Student: The target is exodeoxyribonuclease III from Alphaproteobacteria: MTKIVSWNVNSIRVRLPHLVQLKKTIDPDVIMLQETKSTDENFPFNDIKEMGFEIITKGQKSYNGVAILSKIPMELIANELPGNAKDEQARFIEVKINDSDPFNVATIYLPNGNPVDTEKFPYKLDWMQRLKDYAKKKIDNQETVIFGGDYNIIPNRGDAVNIEKWKSDALHHPDSIKIFREIINLGLTDVFRVFNSKEFEFTYWDYSRGSWEKDNGLRIDHFLSTPSATDRIIDCQIEKQFRGLERPSDHVPIWFEIK

The starting design is an 81-residue minibinder: DDDDDRRRRRRRRRQLRVFKRILRRQIRSPEYRERFGNDVKSREAQEYLKDALKKQFELMNVPEDDQPFILDELMEYLRRL

Predicted structure:
């Protein structure tokens, strides 16, 4: 049995103490990271290797950055989405986890897309379309893949306190939701919802006063699994308590367990 | 049009498999067992489960055209338990 975490750390160096705590509590075998905010040269390899992880990272200067950490041997499959040769933003890594029954995971740092009236929103929509095309190939080839990460998408009414306020925001804009639903309808499963039917279970609380204390959050971190991956997943959880730590990320870890 | 029918049938079969797991988890949950025990066949239990499934379809963005089919198959599955 293998535990896989996804976590937007909002700077890996700042969150190193919480990464240690994650190892002590959940003890994951694989950790997918987003918003590392580190170039490959400045990534804290030694600190993380001392925790027992192999590392594949894709960074850029100042912004974005994704990584996959694994106690299990892994093989790089892709470090970009096809369909835009000029897109160098560090938002995607897919690896094969060479477990006894191998499977692939992909760390997703989907563009925020705000403000909607800027070029950032068309970029978000294009990125989502490229993810759709990529996932379709994986499903058509019957591959076992879990696409996990910060999707910057509020899927449904029960994933924000007041969903109507978000319809003009890139996170729940009708155009964003249309593509997100198209991705799901390829045959992917929102893994959390296999194991949880409660509304208002969140993965993100901004730093504004009162958001955390009043539980005014969003569920924007997801695992989307291909059919053969879904069949093997036995649990999925949100580690809400990480938002209550000292100097926390605005996102908390989510994880699934696979046989 | 035949390709659309094949794609729709495959999607519905995949969804049905997932929802059978969800349904089994629900009927085995402490909350369900406290209220209904092992009863999945009475009118009250079936209406409760039907309402819970409809809510789950919404939470999981199940296409509206698929929902009646999946619901009918799940209610038939319950009858065989």
């Amino acid at each position: 049995m293998t535990k896989i975490v996804s976590w937007n750390v909002n700077s890996i160096r700042v969150r190193l103490p919480h990464l240690v705590q994650l190892k002590k509590t959940i003890d994951p075998d694989v950790i997918m990271l987003q918003e590392t905010k580190s170039t490959d040269e400045n990534f804290p390899f030694n600190d993380i290797k001392e925790m027992g992880f192999e590392i594949i990272t894709k960074g850029q200067k100042s912004y974005n950055g994704v990584a996959i950490l694994s106690k299990i041997p892994m093989e790089l499959i892709a470090n970009e989405l096809p369909g835009n040769a000029k897109d160098e933003q560090a938002r995607f890594i897919e690896v094969k986890i060479n477990d006894s029954d191998p499977f692939n995971v992909a760390t997703i740092y989907l563009p925020n897309g705000n403000p909607v009236d800027t070029e950032k929103f068309p970029y978000k929509l294009d990125w989502m379309q490229r993810l759709k095309d990529y996932a379709k190939k994986k499903i058509d080839n019957q591959e076992t893949v879990i696409f996990g990460g910060d999707y910057n998408i509020i899927p449904n009414r029960g994933d924000a306190v007041n969903i109507e306020k978000w319809k003009s925001d890139a996170l729940h804009h009708p155009d964003s939701i249309k593509i997100f639903r198209e991705i799901i309808n390829l045959g992917l499963t929102d893994v959390f919802r296999v194991f949880n039917s409660k509304e208002f279970e969140f993965t993100y609380w901004d730093y504004s006063r009162g958001s955390w204390e009043k539980d005014n959050g969003l569920r924007i971190d997801h695992f989307l699994s291909t059919p053969s991956a879904t069949d093997r997943i036995i649990d999925c959880q949100i580690e809400k308590q990480f938002r209550g730590l000292e100097r926390p990320s605005d996102h908390v870890p989510i994880w699934f367990e696979i046989k | 049009d035949d390709d659309d029918d094949r794609r729709r049938r495959r999607r519905r079969r995949r969804q049905l498999r997932v929802f059978k797991r969800i349904l089994r988890r629900q009927i085995r949950s402490p909350e369900y067992r406290e209220r209904f025990g092992n009863d999945v066949k009475s009118r009250e239990a079936q209406e409760y489960l039907k309402d819970a499934l409809k809510k789950q379809f919404e939470l999981m963005n199940v296409p509206e055209d698929d929902q009646p089919f999946i619901l009918d198959e799940l209610m038939e599955y319950l009858r065989r338990l």

Where do they meet?

Tutor: The site centers on the target's helical residues Arg181, Asn185 and Arg193 to Phe195, with neighboring loops and the region around Thr230. The binder approaches it with helix 1, helix 3 and the loop after helix 3. Every structure and outcome here is a computed prediction, and none comes from an experiment.

Student: The first trial is Met60His, in the binder's helix 3. How does it fare?

Tutor: It ranks far worse than the starting design. Met60 rests against the target's Arg193, whereas the histidine variant cannot be placed reliably on the target. A flexible, nonpolar chain probably suits that spot better than a rigid, polar ring. Methionine stays.

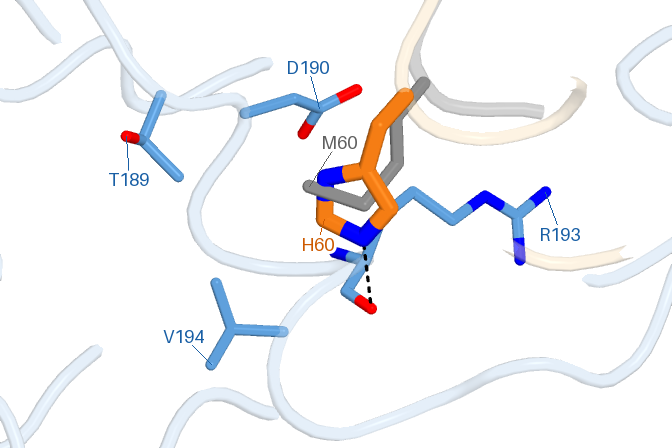
Met60His near Arg193 and Val194, with the old side chain in gray, the new one in orange and target residues in blue. In every panel, a dashed line is a polar contact in that particular model; a bond that most other predictions lack is treated as absent in the text.

Student: What about Asn61Gln, in the loop just beyond?

Tutor: It comes out about level in the prediction. Asn61 hydrogen-bonds to the target's Asn156 and Arg181 and lies against the latter. The longer glutamine keeps the Arg181 contacts, trades Asn156 for the backbone of Pro155 and touches Ile184. Either amide seems able to find partners, and Asn61 is retained.

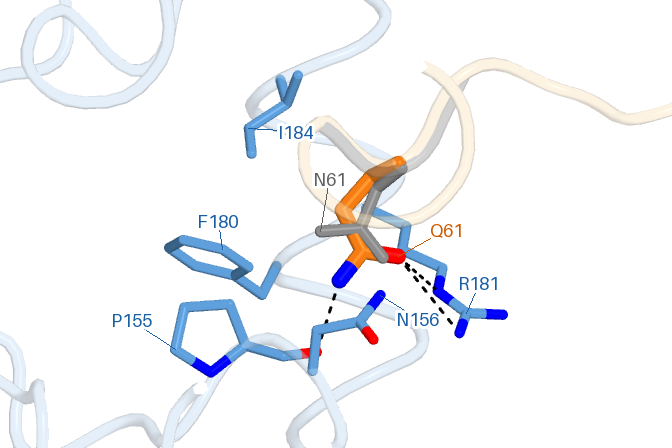
Asn61Gln with the target's Pro155, Asn156, Arg181 and Ile184.

Student: And Lys55Arg, in helix 3?

Tutor: The ranking hardly moves, so lysine remains. Lys55 leans on the target's Glu199, while arginine finds no lasting partner. That suggests the contact contributes little.

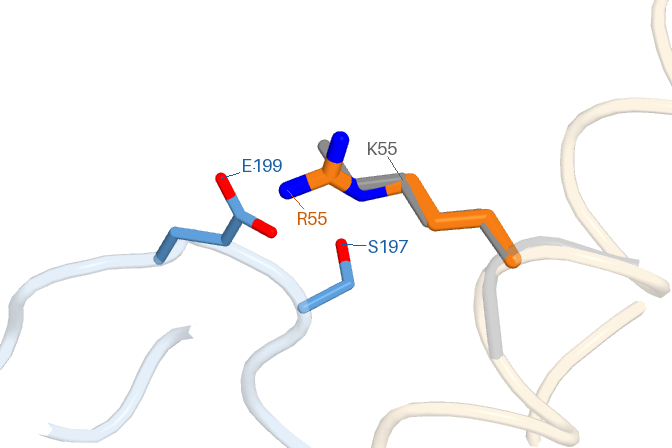
Lys55Arg beside the target's Ser197 and Glu199.

Student: What does Val18Lys do in helix 1?

Tutor: It is expected to hurt badly. Val18 only grazes the target's Thr189, Val194 and Thr230, yet with lysine the prediction finds no convincing binding arrangement. A long, charged side chain may not fit so confined a space.

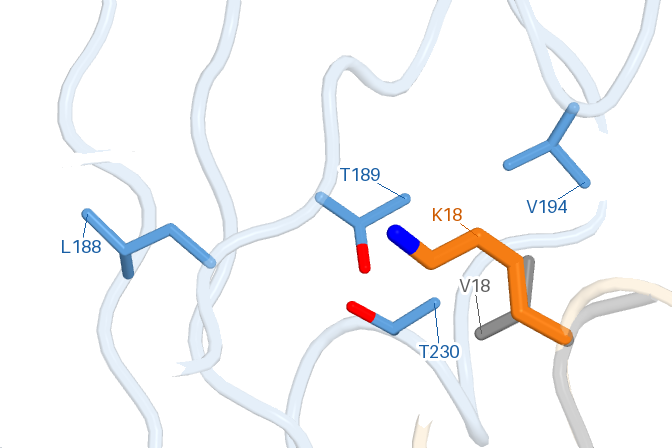
Val18Lys, overlaid on the earlier design's pose, near the target's Thr189, Val194 and Thr230.

Student: And Val18Arg?

Tutor: That is far inferior by the score. Valine's light contacts again give way to an uncertain placement of the binder. Arginine offers more hydrogen-bond donors than lysine, but it too is long and positive.

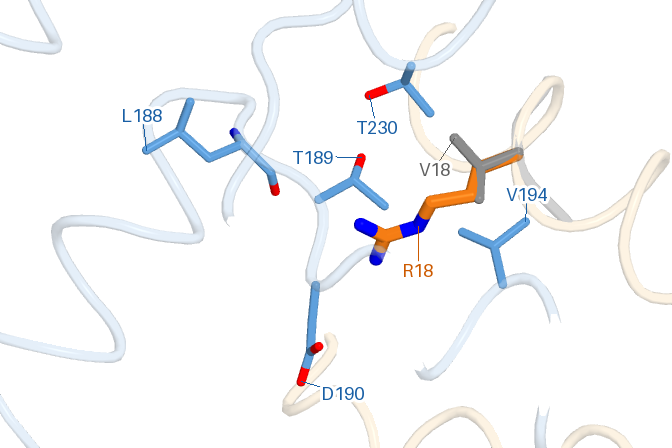
Val18Arg, overlaid on the earlier design's pose, near the target's Thr189, Asp190, Val194 and Thr230.

Student: What about the opposite charge, Val18Glu?

Tutor: It falls far behind in the prediction, also without a reliable placement, so the sign of the charge does not seem to be the issue. All three replacements are longer than valine and costly to strip of water, and these trials cannot separate size from charge. Val18 stays.

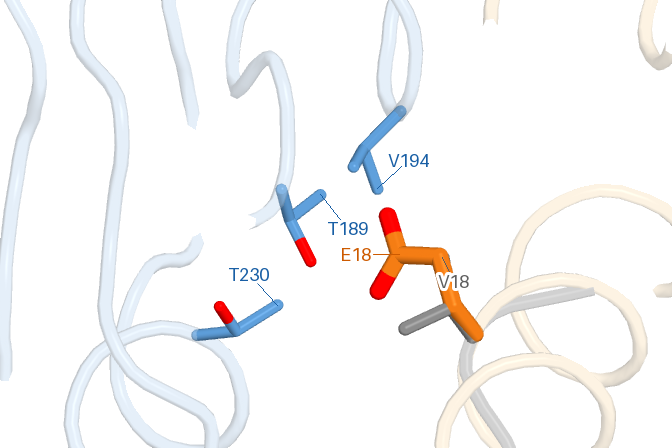
Val18Glu, overlaid on the earlier design's pose, near the target's Thr189, Val194 and Thr230.

Student: How does Arg7Glu, early in helix 1, compare?

Tutor: It comes out ahead in the prediction and becomes the best design so far. Neither residue holds a consistent contact with the target, so contacts do not explain the gain. Glutamate may ease repulsion within the binder's run of arginines, or suit the target's nearby Lys136.

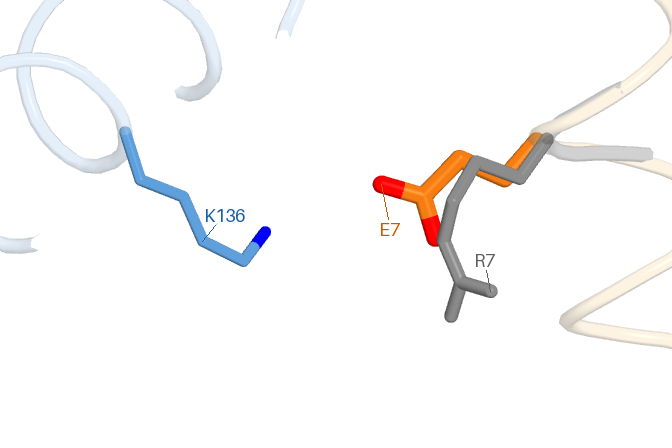
Arg7Glu and the target's Lys136.

Student: With Glu7 in place, what does Met60Ile do?

Tutor: It ranks worse and is not kept. Isoleucine still meets the target's Arg193, but the binder's Asn61 no longer lies against Arg181. Being nonpolar is apparently not enough, and branching close to the backbone may shift the adjoining loop.

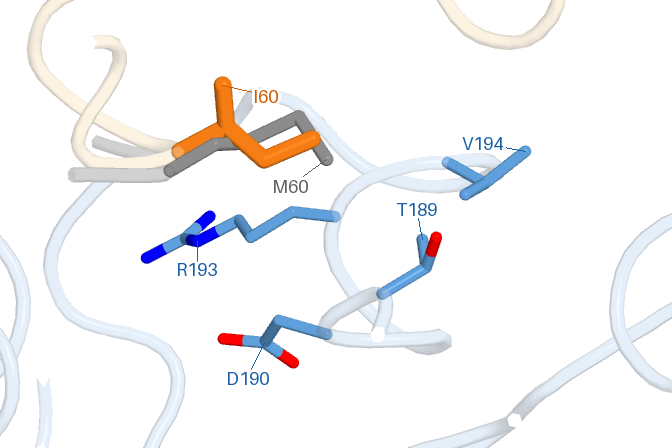
Met60Ile near the target's Thr189, Arg193 and Val194.

Student: And Pro63Val, in that loop?

Tutor: This mutation is superior by the score and joins Glu7 in the best design so far. Proline and valine both sit against the target's Asn185, so the partner is unchanged. Valine may cover it more snugly, or removing proline's ring may let the loop settle.

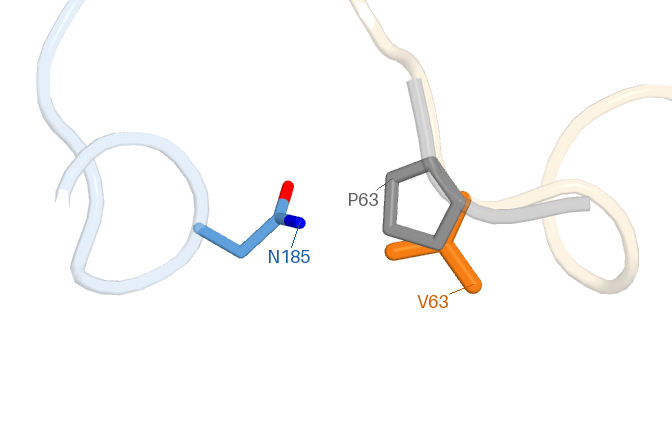
Pro63Val beside the target's Asn185.

Student: What happens with Leu59Arg, in helix 3?

Tutor: It is expected to hurt, so leucine stays. Arginine keeps leucine's contacts with the target's Arg193 and Ser197. It adds a salt bridge to Glu199, a hydrogen bond to the Ser197 backbone and another from its own backbone to Asn156. These may not repay the cost of drawing a charge out of water beside the positive Arg193. More contacts need not mean stronger predicted binding.

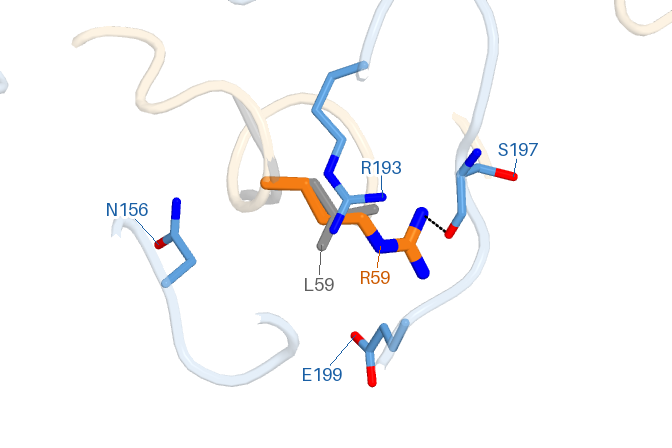
Leu59Arg among the target's Asn156, Arg193, Ser197 and Glu199.

Student: What about Val63Leu?

Tutor: Leucine ranks better and replaces valine in the best design so far. It still rests on the target's Asn185, and the backbone of the binder's Asn61 now hydrogen-bonds to that residue too. The larger side chain plausibly seats the loop more closely.

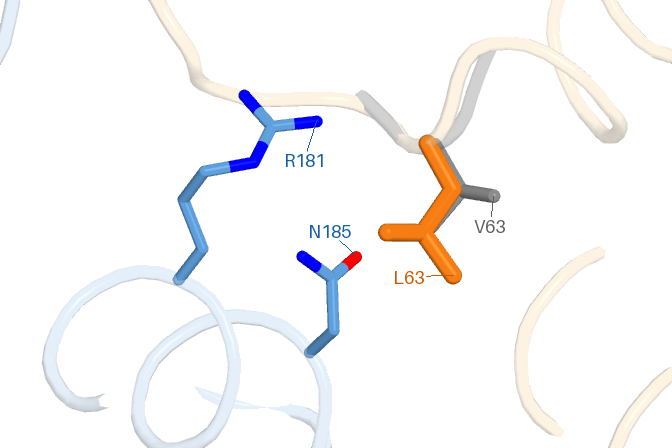
Val63Leu near the target's Arg181 and Asn185.

Student: How does Met60Phe fare?

Tutor: It comes out far behind in the prediction. The ring keeps contact with the target's Arg193 and reaches Val194, but the binder's Gln56 loses its hydrogen bond to the Arg193 backbone and its contact with Ser197. The bulk may push helix 3 out of position. Taken with histidine and isoleucine, this points to a need for a slim, flexible chain, and Met60 remains.

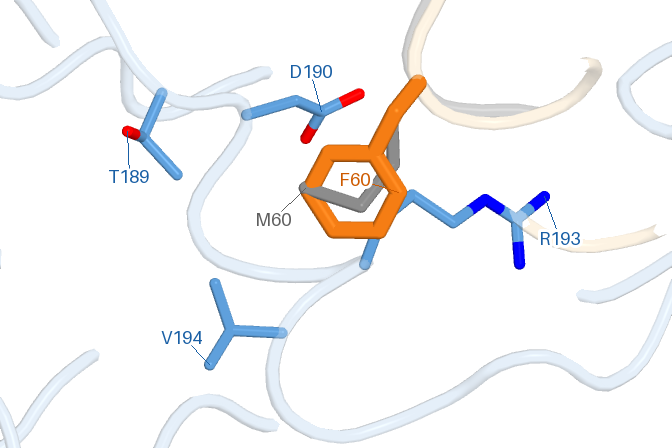
Met60Phe near the target's Asp190, Arg193 and Val194.

Student: And Leu63Gly?

Tutor: Glycine is far inferior by the score, so Leu63 is retained. Where leucine lies against the target's Asn185, glycine hardly reaches it and may also loosen the loop. That fits the gains from valine and leucine, suggesting that nonpolar bulk matters here.

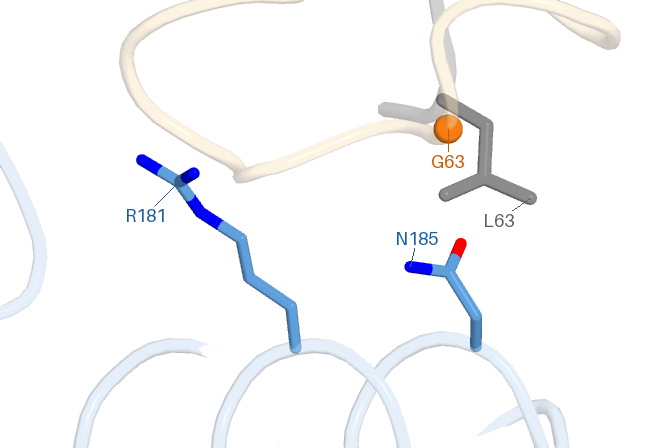
Leu63Gly near the target's Arg181 and Asn185.

Student: What does Pro68Ile do in helix 4?

Tutor: It ranks worse, and proline stays. Neither residue makes a persistent target contact, so the interface offers no explanation. Proline may help shape the beginning of the binder's helix.

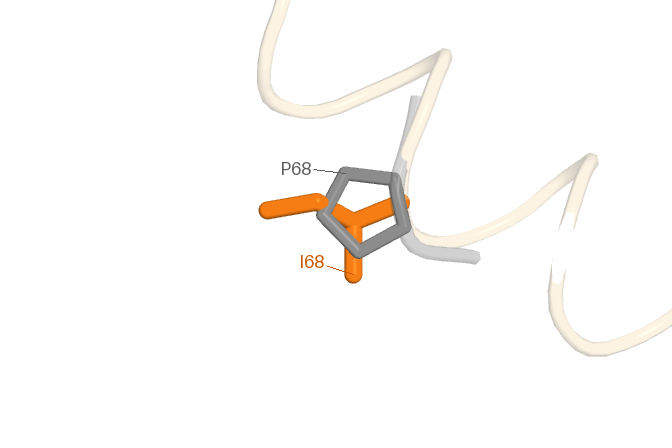
Pro68Ile, with no target residue close enough to be drawn.

Student: How about Arg11Lys, in helix 1?

Tutor: The prediction puts it behind, so it is dropped. Arg11 lies against the target's Asn185, while lysine hydrogen-bonds to that residue's backbone instead. With the charge unchanged, the loss may reflect the value of arginine's broad, flat end as a contact surface.

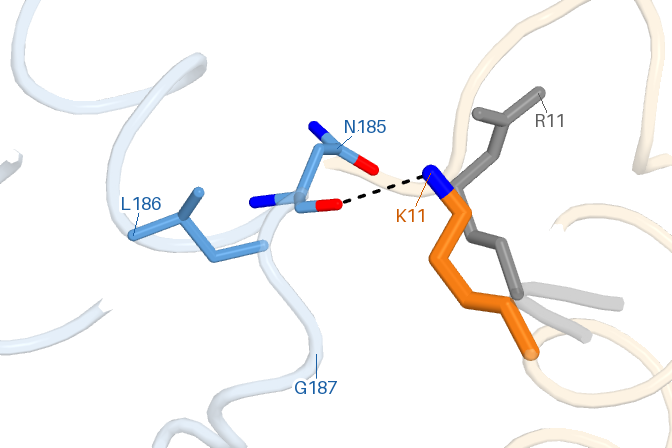
Arg11Lys near the target's Asn185, Leu186 and Gly187.

Student: And Arg14Phe, one turn along?

Tutor: It is about equal by the score and is not carried forward. In the best design so far, Arg14 touches the target's Pro227 and hydrogen-bonds to the Leu186 backbone. Phenylalanine gives up that bond but lies against both Pro227 and Thr230. Elsewhere, the binder's Glu7 gains a salt bridge with Lys136, and its Gln56 a hydrogen bond to Ser197. The gains and the loss may simply cancel.

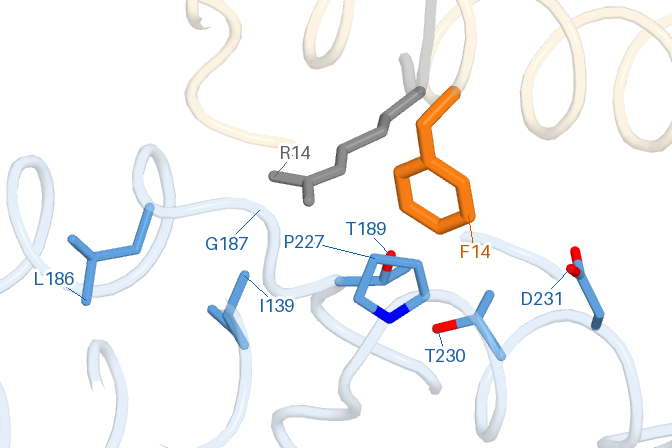
Arg14Phe near the target's Leu186, Pro227 and Thr230.

Student: Which design is best overall?

Tutor: The one carrying Arg7Glu and Pro63Leu, the latter reached by way of valine. It ranks far better than the start, and its interface is predicted with confidence.

Its sequence is: DDDDDRERRRRRRRQLRVFKRILRRQIRSPEYRERFGNDVKSREAQEYLKDALKKQFELMNVLEDDQPFILDELMEYLRRL

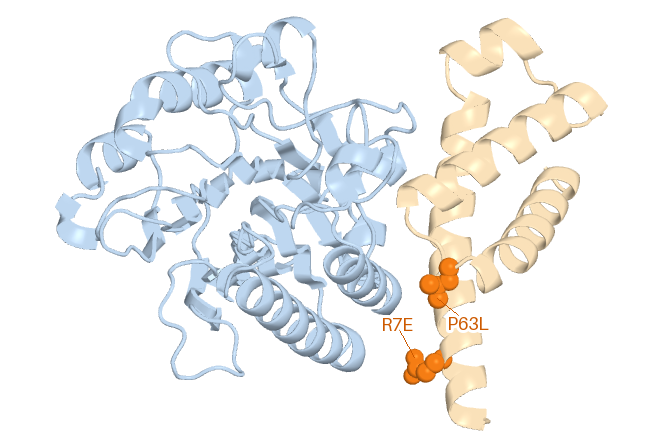
The whole final complex, with the target in pale blue, the binder in pale orange and side chains that differ from the start as orange spheres.

Student: So what does this target want from a binder?

Tutor: The predictions favor well-fitted nonpolar side chains at key binder positions: a small valine at 18 facing the target's Val194, leucine at 59 and flexible methionine at 60 against Arg193, and leucine at 63 against Asn185. They also prefer arginine to lysine at 11, and glutamate to arginine at 7. Either amide serves at 61 beside the target's Arg181, and position 14 accepts arginine or phenylalanine.

Other modelled contacts surround these. The binder's Gln56 hydrogen-bonds to the target's Arg193 backbone, Gln15 to Asn185, and Arg21 to the backbones of Thr230 and Ile233. Its Arg17 and Glu64 form salt bridges with Asp231 and Arg181 respectively, while Ile22 and Arg25 cover Val194 and Phe195. None of those binder residues is mutated here, so their individual worth is unknown.

The predictions argue against long, charged residues at 18, rings or early branching at 60, arginine at 59, glycine at 63 and isoleucine in place of Pro68. At this site, they favor a side chain that fits its space over one that merely adds contacts.